# Side-chain replacements in a minibinder against PaaJ

The starting design is a helical minibinder of 79 residues that rests mainly through its third and fourth helices on loops of the target, the phenylacetate-CoA oxygenase subunit PaaJ from the Terrabacteria group. All structures and binding outcomes here come from computation, not experiment.

Target sequence: MVRAAAIAAEVRDPEMPMLTLADLGVLRGVEERGRTVVVTITPTYSGCPAMATMRDDLVHRLADAGYAARVEVSLTPAWSSDWITERGRQALRDHGLSAPGPAPRRAGPIPLTLLPTARAVTCPRCGSVRTELTSEYGATACKALYRCAGCLEPFEHVKEI

Starting design: SRMVRELIRIVREVIERYRDYFSEEDIRGIYRLLRYLARNPSPHMIGFILNLIEERVARYSRDIYEELHVRLFEVLLNQ

The predicted pose of the binder on its target:
Amino acid sequence: MVRAAAIAAEVRDPEMPMLTLADLGVLRGVEERGRTVVVTITPTYSGCPAMATMRDDLVHRLADAGYAARVEVSLTPAWSSDWITERGRQALRDHGLSAPGPAPRRAGPIPLTLLPTARAVTCPRCGSVRTELTSEYGATACKALYRCAGCLEPFEHVKEI
Amino acid sequence: SRMVRELIRIVREVIERYRDYFSEEDIRGIYRLLRYLARNPSPHMIGFILNLIEERVARYSRDIYEELHVRLFEVLLNQ
Repeated sequence: MVRAAAIAAEVRDPEMPMLTLADLGVLRGVEERGRTVVVTITPTYSGCPAMATMRDDLVHRLADAGYAARVEVSLTPAWSSDWITERGRQALRDHGLSAPGPAPRRAGPIPLTLLPTARAVTCPRCGSVRTELTSEYGATACKALYRCAGCLEPFEHVKEI
Repeated sequence: SRMVRELIRIVREVIERYRDYFSEEDIRGIYRLLRYLARNPSPHMIGFILNLIEERVARYSRDIYEELHVRLFEVLLNQ
């Protein structure tokens, strides 16, 4: 019998389908309670329609395996791009996207004169660190557009949060 | 709409409470986004604008972002 957790872990993000919910860190838990499975997910900063699609996919796949599934949403702690797994980061790079660096971690006031030096975004195609931001967002708010000065190719960067 | 007004109210409240955390440029940018949202309150624009605001806030403080995220999603999930 395929375990419910393994089934839930194969569901993919509708916005970035190269990533599973497990790779993205959206899948927070799977509990079997008798014949019922409770799956806990947390939203990224995408809207409710993406959540509805993920819920439907989870329920459908688990029902096909004989489970009665219920999906719960947890808002705390808020999703962080630090939760993306190394497998997920590699899947992003394999599909030509730049994976996020460390998420911002400050709590409290930050003097403008002490802003940290941003880490360079590495080109996912050639590995160059000579990259330029060309737009803070593309078709979605979660990705920024860059151009590599090394290989001259544009690419998307998944933003830290 | 009542939902959009509540979302805008929450963002304004959080930004003004923590005004010292943000550059004036980013504050002006956030208020421009809120004005745009008030004029264009489609479901797609709500998601897109709030996402831009949350991402910009998170650059300054994880704690402020988490407060904002929870409060905004509570409104969105109750609709």

On binder helix 3, F48, N51 and L52 cover a target patch formed by Y45, Y137, T140 and A141. On helix 4, R62 hydrogen-bonds to the target backbone at A78, W79 and I161, while Y65, E66, H69, V70 and F73 line up along target A78, L75 and P43. From helix 1, Y21 leans on target G108 and P109. Every replacement below is in the binder.

## 1. N51F

For the N51F design, predicted binding to the target improves. The asparagine lies against target Y45 and A141 and hydrogen-bonds to the Y45 backbone. Phenylalanine gives up that bond but keeps both neighbours and also reaches target C142 and I161, suggesting that filling this largely nonpolar site is worth more. This design becomes the current lead.

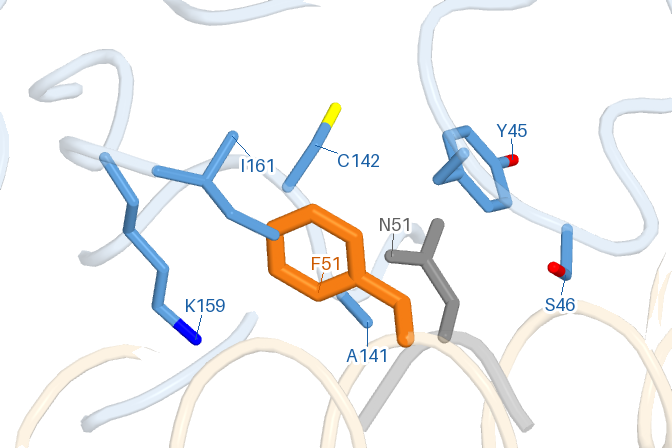
N51F among target Y45, A141, C142 and I161, with the old side chain gray, the new one orange and target residues blue. In every panel, a dashed line is a polar contact in that particular model; the text follows the consensus of the predictions, so the two can differ.

## 2. R62H

The R62H design is expected to bind worse than the current lead. Arginine hydrogen-bonds to the backbone of target A78, W79 and I161, whereas histidine only grazes them, probably because it is too short. Gains elsewhere, including a bond from binder E66 to target A78, do not compensate.

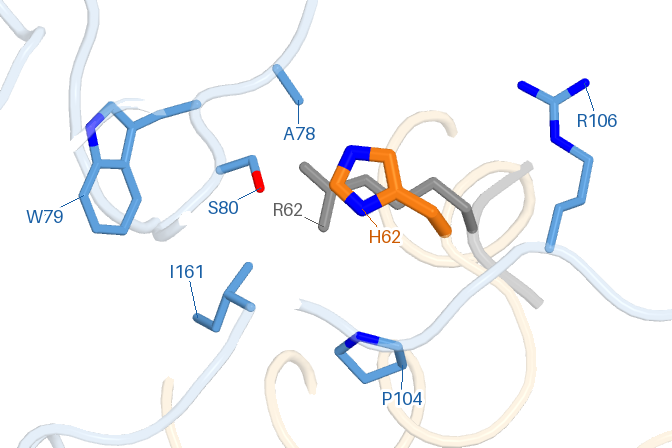
R62H beside target A78, W79, S80 and I161.

## 3. S61Y and L76Y

Built from the current lead, the S61Y and L76Y design is predicted to be much the weaker binder. In the lead, binder S61 skims target R106 and G108, and binder L76 rests on target S46. The new design cannot be placed reliably, so crowding by the larger rings is only a conjecture.

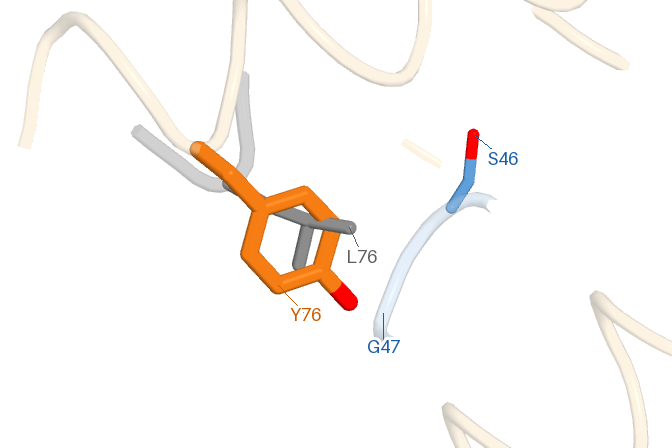
L76Y near target S46 and G47, with the variant laid onto the earlier pose.

## 4. F51E and E74I

Judged against the current lead, F51E with E74I confers greatly diminished binding in the model. Glutamate 51 finds a hydrogen bond to the backbone of target C48 but leaves target C142 and I161. Binder position 74 only brushes target L75 with either side chain. Trading the ring for a charge is the likelier cause, though it is not tested alone.

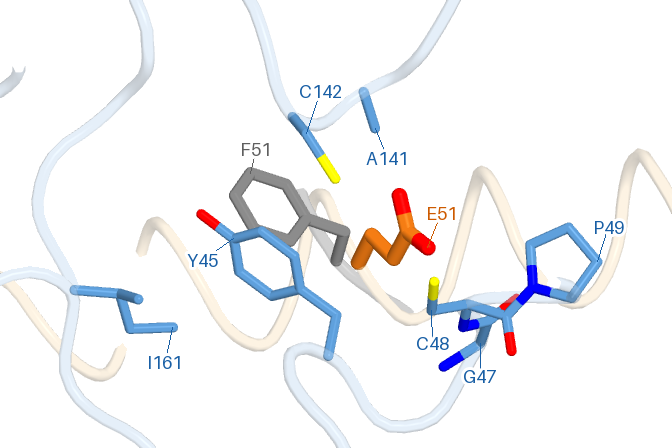
F51E among target Y45, C48, A141, C142 and I161.

## 5. F51L and Y65F

With F51L and Y65F, computed binding deteriorates sharply. Leucine 51 falls short of target I161, while phenylalanine 65 keeps the tyrosine's contacts with target A78 and I161. Binder F48 and L52 also lose target T140 and Y137, respectively. Hydrophobicity alone may be insufficient at position 51, but the missing hydroxyl at 65 could contribute too.

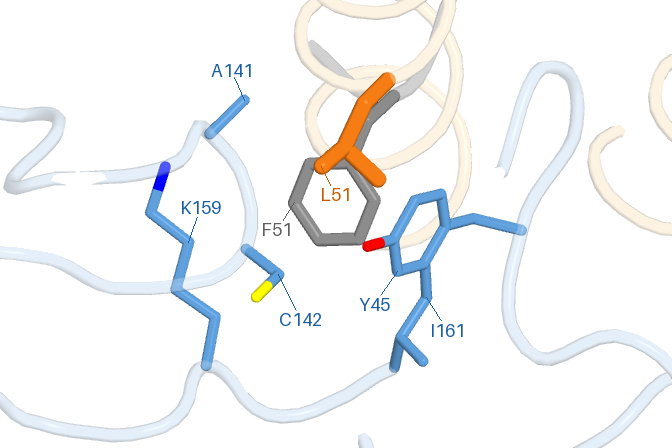
F51L beside target Y45, A141, C142 and I161.

## 6. E66K and E74D

The E66K and E74D design is predicted to bind far worse. In the current lead, binder E66 lies against target A78 and binder E74 is peripheral. No dependable arrangement emerges for the new complex, so contacts cannot show whether the charge reversal or the shorter acid is responsible.

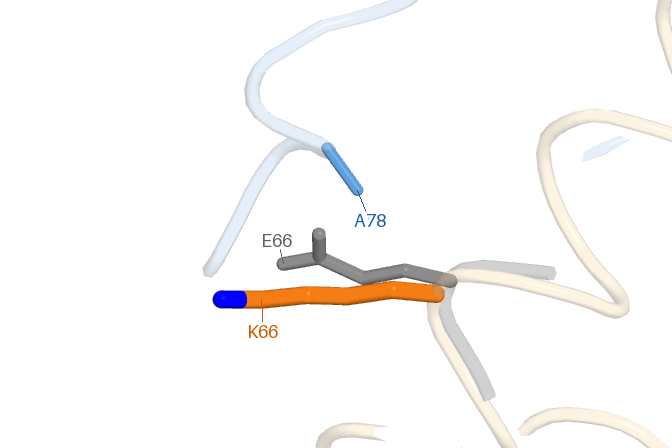
E66K next to target A78.

## 7. E55D and L77V

Derived from the current lead, the E55D and L77V design is by far the weaker binder in the model. Either acid at position 55 makes only glancing contact with target E160 and I161. Valine 77 loses the leucine's hold on target L75, and binder F48 and L52 slip off target T140 and Y137. Poorer packing along both helices may explain the loss.

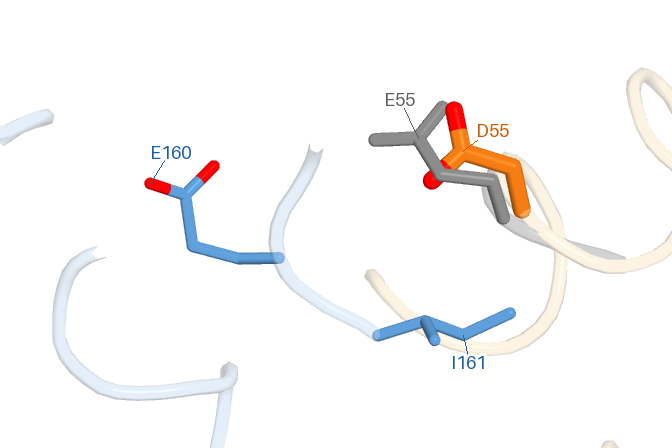
E55D near target E160 and I161.

## 8. D63H and F73R

Relative to the current lead, D63H with F73R confers much poorer predicted binding. Binder F73 spreads across target P43, Y45, S46 and L75, of which arginine retains only P43. Binder position 63 stays marginal, shifting from target R106 to A107. The lost aromatic packing is the more plausible cause.

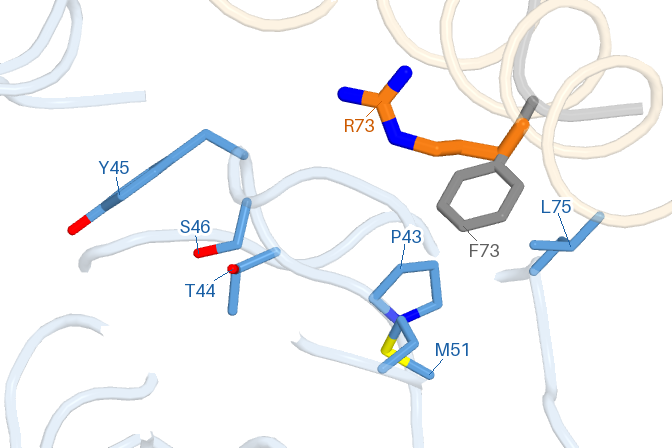
F73R among target P43, Y45, S46 and L75.

## 9. Y60D and R62H

For the Y60D and R62H design, modelled binding deteriorates severely. Binder Y60 had only light contact with target R106, whereas binder R62 supplied hydrogen bonds to the target backbone. The new design has no trustworthy placement. R62H is already unfavorable alone, and the larger loss suggests that Y60D adds to the damage.

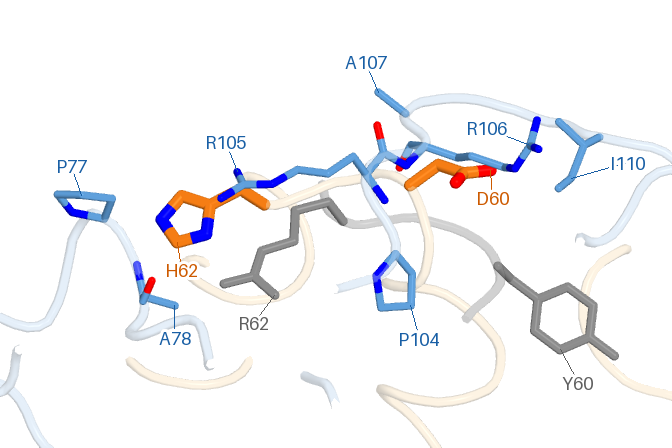
R62H and Y60D near target A78, P104 and R106, with the variant superimposed on the earlier pose.

## 10. F51N and R59Y

The F51N and R59Y design is expected to bind worse. Restoring asparagine 51 forfeits target C142 and I161. Tyrosine 59 settles against target L115 and P116, where the arginine only skimmed target P104, but this apparently cannot offset the loss of F51. Design 1 remains the current lead.

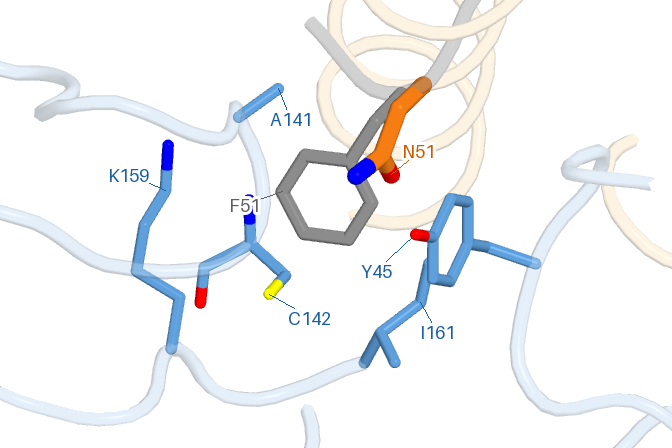
F51N beside target Y45, A141, C142 and I161.

## 11. Y36F and E54F

Built from the current lead, the Y36F and E54F design is predicted to be the stronger binder. Binder position 36 has no lasting target contact, and position 54 exchanges a hydrogen bond to target S46 for a faint touch on target I161.

The benefit may be indirect: binder Y65 and E66 gain hydrogen bonds to the backbone of target W79 and A78, and binder H69 reaches target P43, although some packing on target S46 and S80 disappears. Neither replacement can be credited separately, and both pass into the new lead.

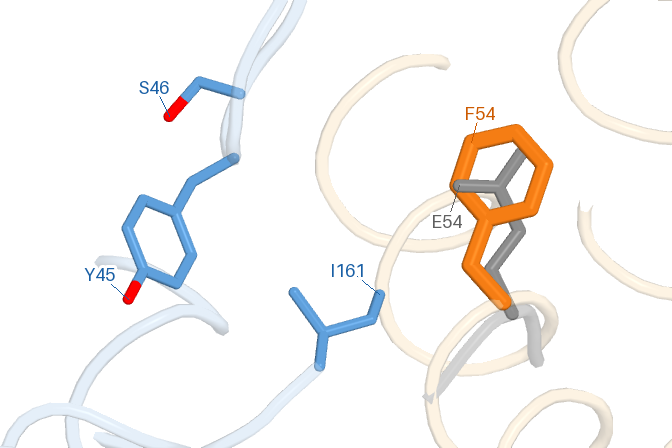
E54F near target Y45, S46 and I161.

## 12. F73Q

Judged against the current lead, F73Q confers diminished binding in the model. Glutamine still meets target P43 and L75 but loses G47, and nearby binder H69 lets go of target P43 and L75, including its backbone hydrogen bond. The ring therefore seems to help seat this stretch of helix 4.

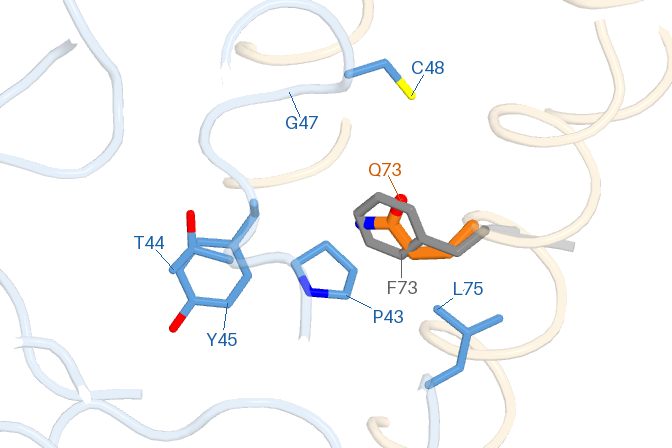
F73Q among target P43, G47 and L75.

## 13. L52M and Y60I

With L52M and Y60I, predicted binding persists essentially unchanged. Methionine 52 rests on target Y137 in place of A141, and isoleucine 60, like the tyrosine, only grazes the loop around target R106. One nonpolar contact appears to substitute for another. Neither replacement is kept.

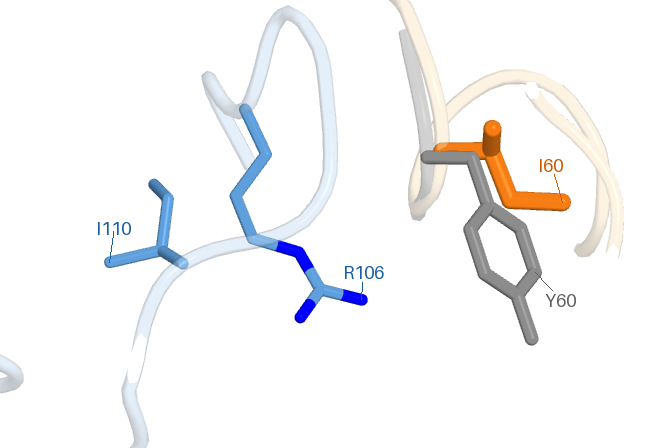
Y60I near target R106 and I110.

## 14. H44M and H69I

The H44M and H69I design is computed to bind worse. Binder H69 contacts target P43, L75 and A78 and hydrogen-bonds to the L75 backbone. Isoleucine, whose side chain cannot form that bond, keeps only A78, and binder E66 loses its backbone bond too. Position 44 gives up just a slight touch on target A139, so H69I probably matters more.

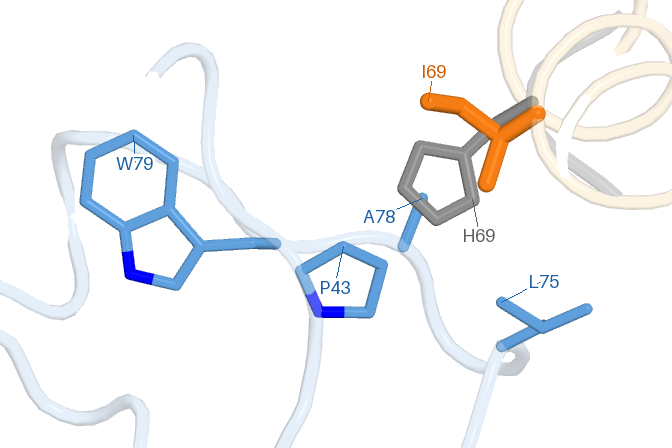
H69I beside target P43, L75 and A78.

## 15. V14I and L33K

Made from the current lead, the V14I and L33K design is the stronger binder by prediction. These positions, on binder helices 1 and 2, have no persistent target contact before or after. A salt bridge appears between binder R56 and target E136, but the contacts do not reveal how either replacement would promote it. Both are carried into the new lead.

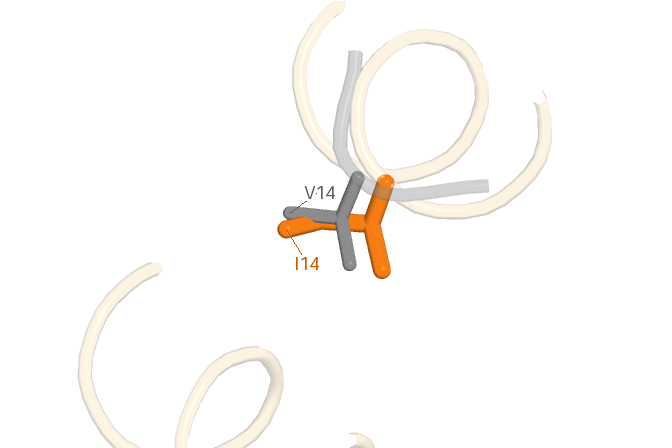
V14I, with no target residue close enough to be drawn.

## 16. L77H

Compared with the current lead, L77H confers weaker predicted binding. Both side chains lie against target V73, while elsewhere binder E66 loses contact with target P77. The more polar histidine is presumably a poorer partner for valine, and leucine is retained.

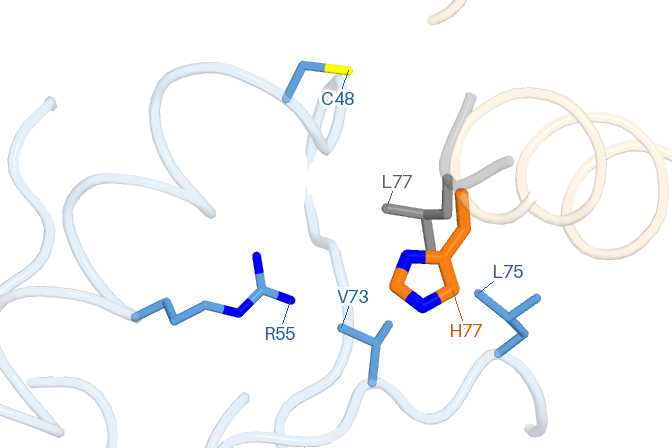
L77H near target C48, V73 and L75.

## 17. F51D and L77I

For the F51D and L77I design, modelled binding deteriorates. Aspartate 51 hydrogen-bonds to the backbone of target S46 and G47 but abandons A141, C142 and I161. Isoleucine 77 loses target V73, and binder Y65 and E66 lose their bonds to the target backbone. Either replacement could be responsible, and neither is kept.

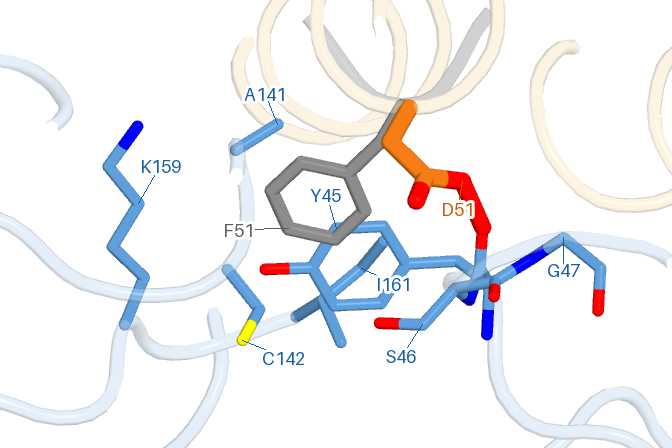
F51D among target Y45, S46, G47, A141, C142 and I161.

## The final design and what the target favors

Design 15 is the best overall, carrying V14I, L33K, Y36F, N51F and E54F. It is predicted to bind far better than the starting design, and its interface is modelled with confidence.

Final design: SRMVRELIRIVREIIERYRDYFSEEDIRGIYRKLRFLARNPSPHMIGFILFLIFERVARYSRDIYEELHVRLFEVLLNQ

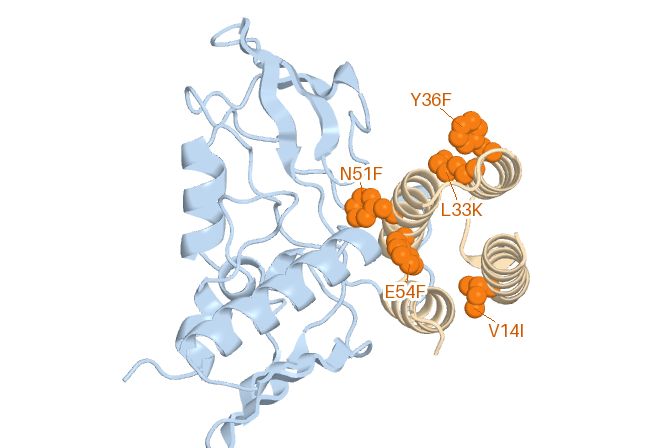
The final complex, with the target pale blue, the binder pale orange and side chains that differ from the start as orange spheres.

On binder helix 3, the predictions favor a nonpolar face, with phenylalanine at 51 spanning target Y45, A141, C142 and I161, flanked by binder F48 and L52. Beside it, binder E55 and R56 form salt bridges with target K159 and E136.

On helix 4, they favor side chains that hydrogen-bond to the target backbone: arginine at 62 most clearly, and probably Y65, E66 and H69. Further along, they prefer phenylalanine at 73 against target P43 and L75, and leucine at 77 against target V73. The pairs Y36F with E54F and V14I with L33K help despite little direct contact.

The predictions argue against shortening R62 to histidine or placing polar residues at binder positions 51, 73 and 77, even where a new hydrogen bond results. Leucine at 51, lysine at 66, isoleucine at 69 and β-branched residues at 77 also look unfavorable, although that evidence comes only from paired replacements.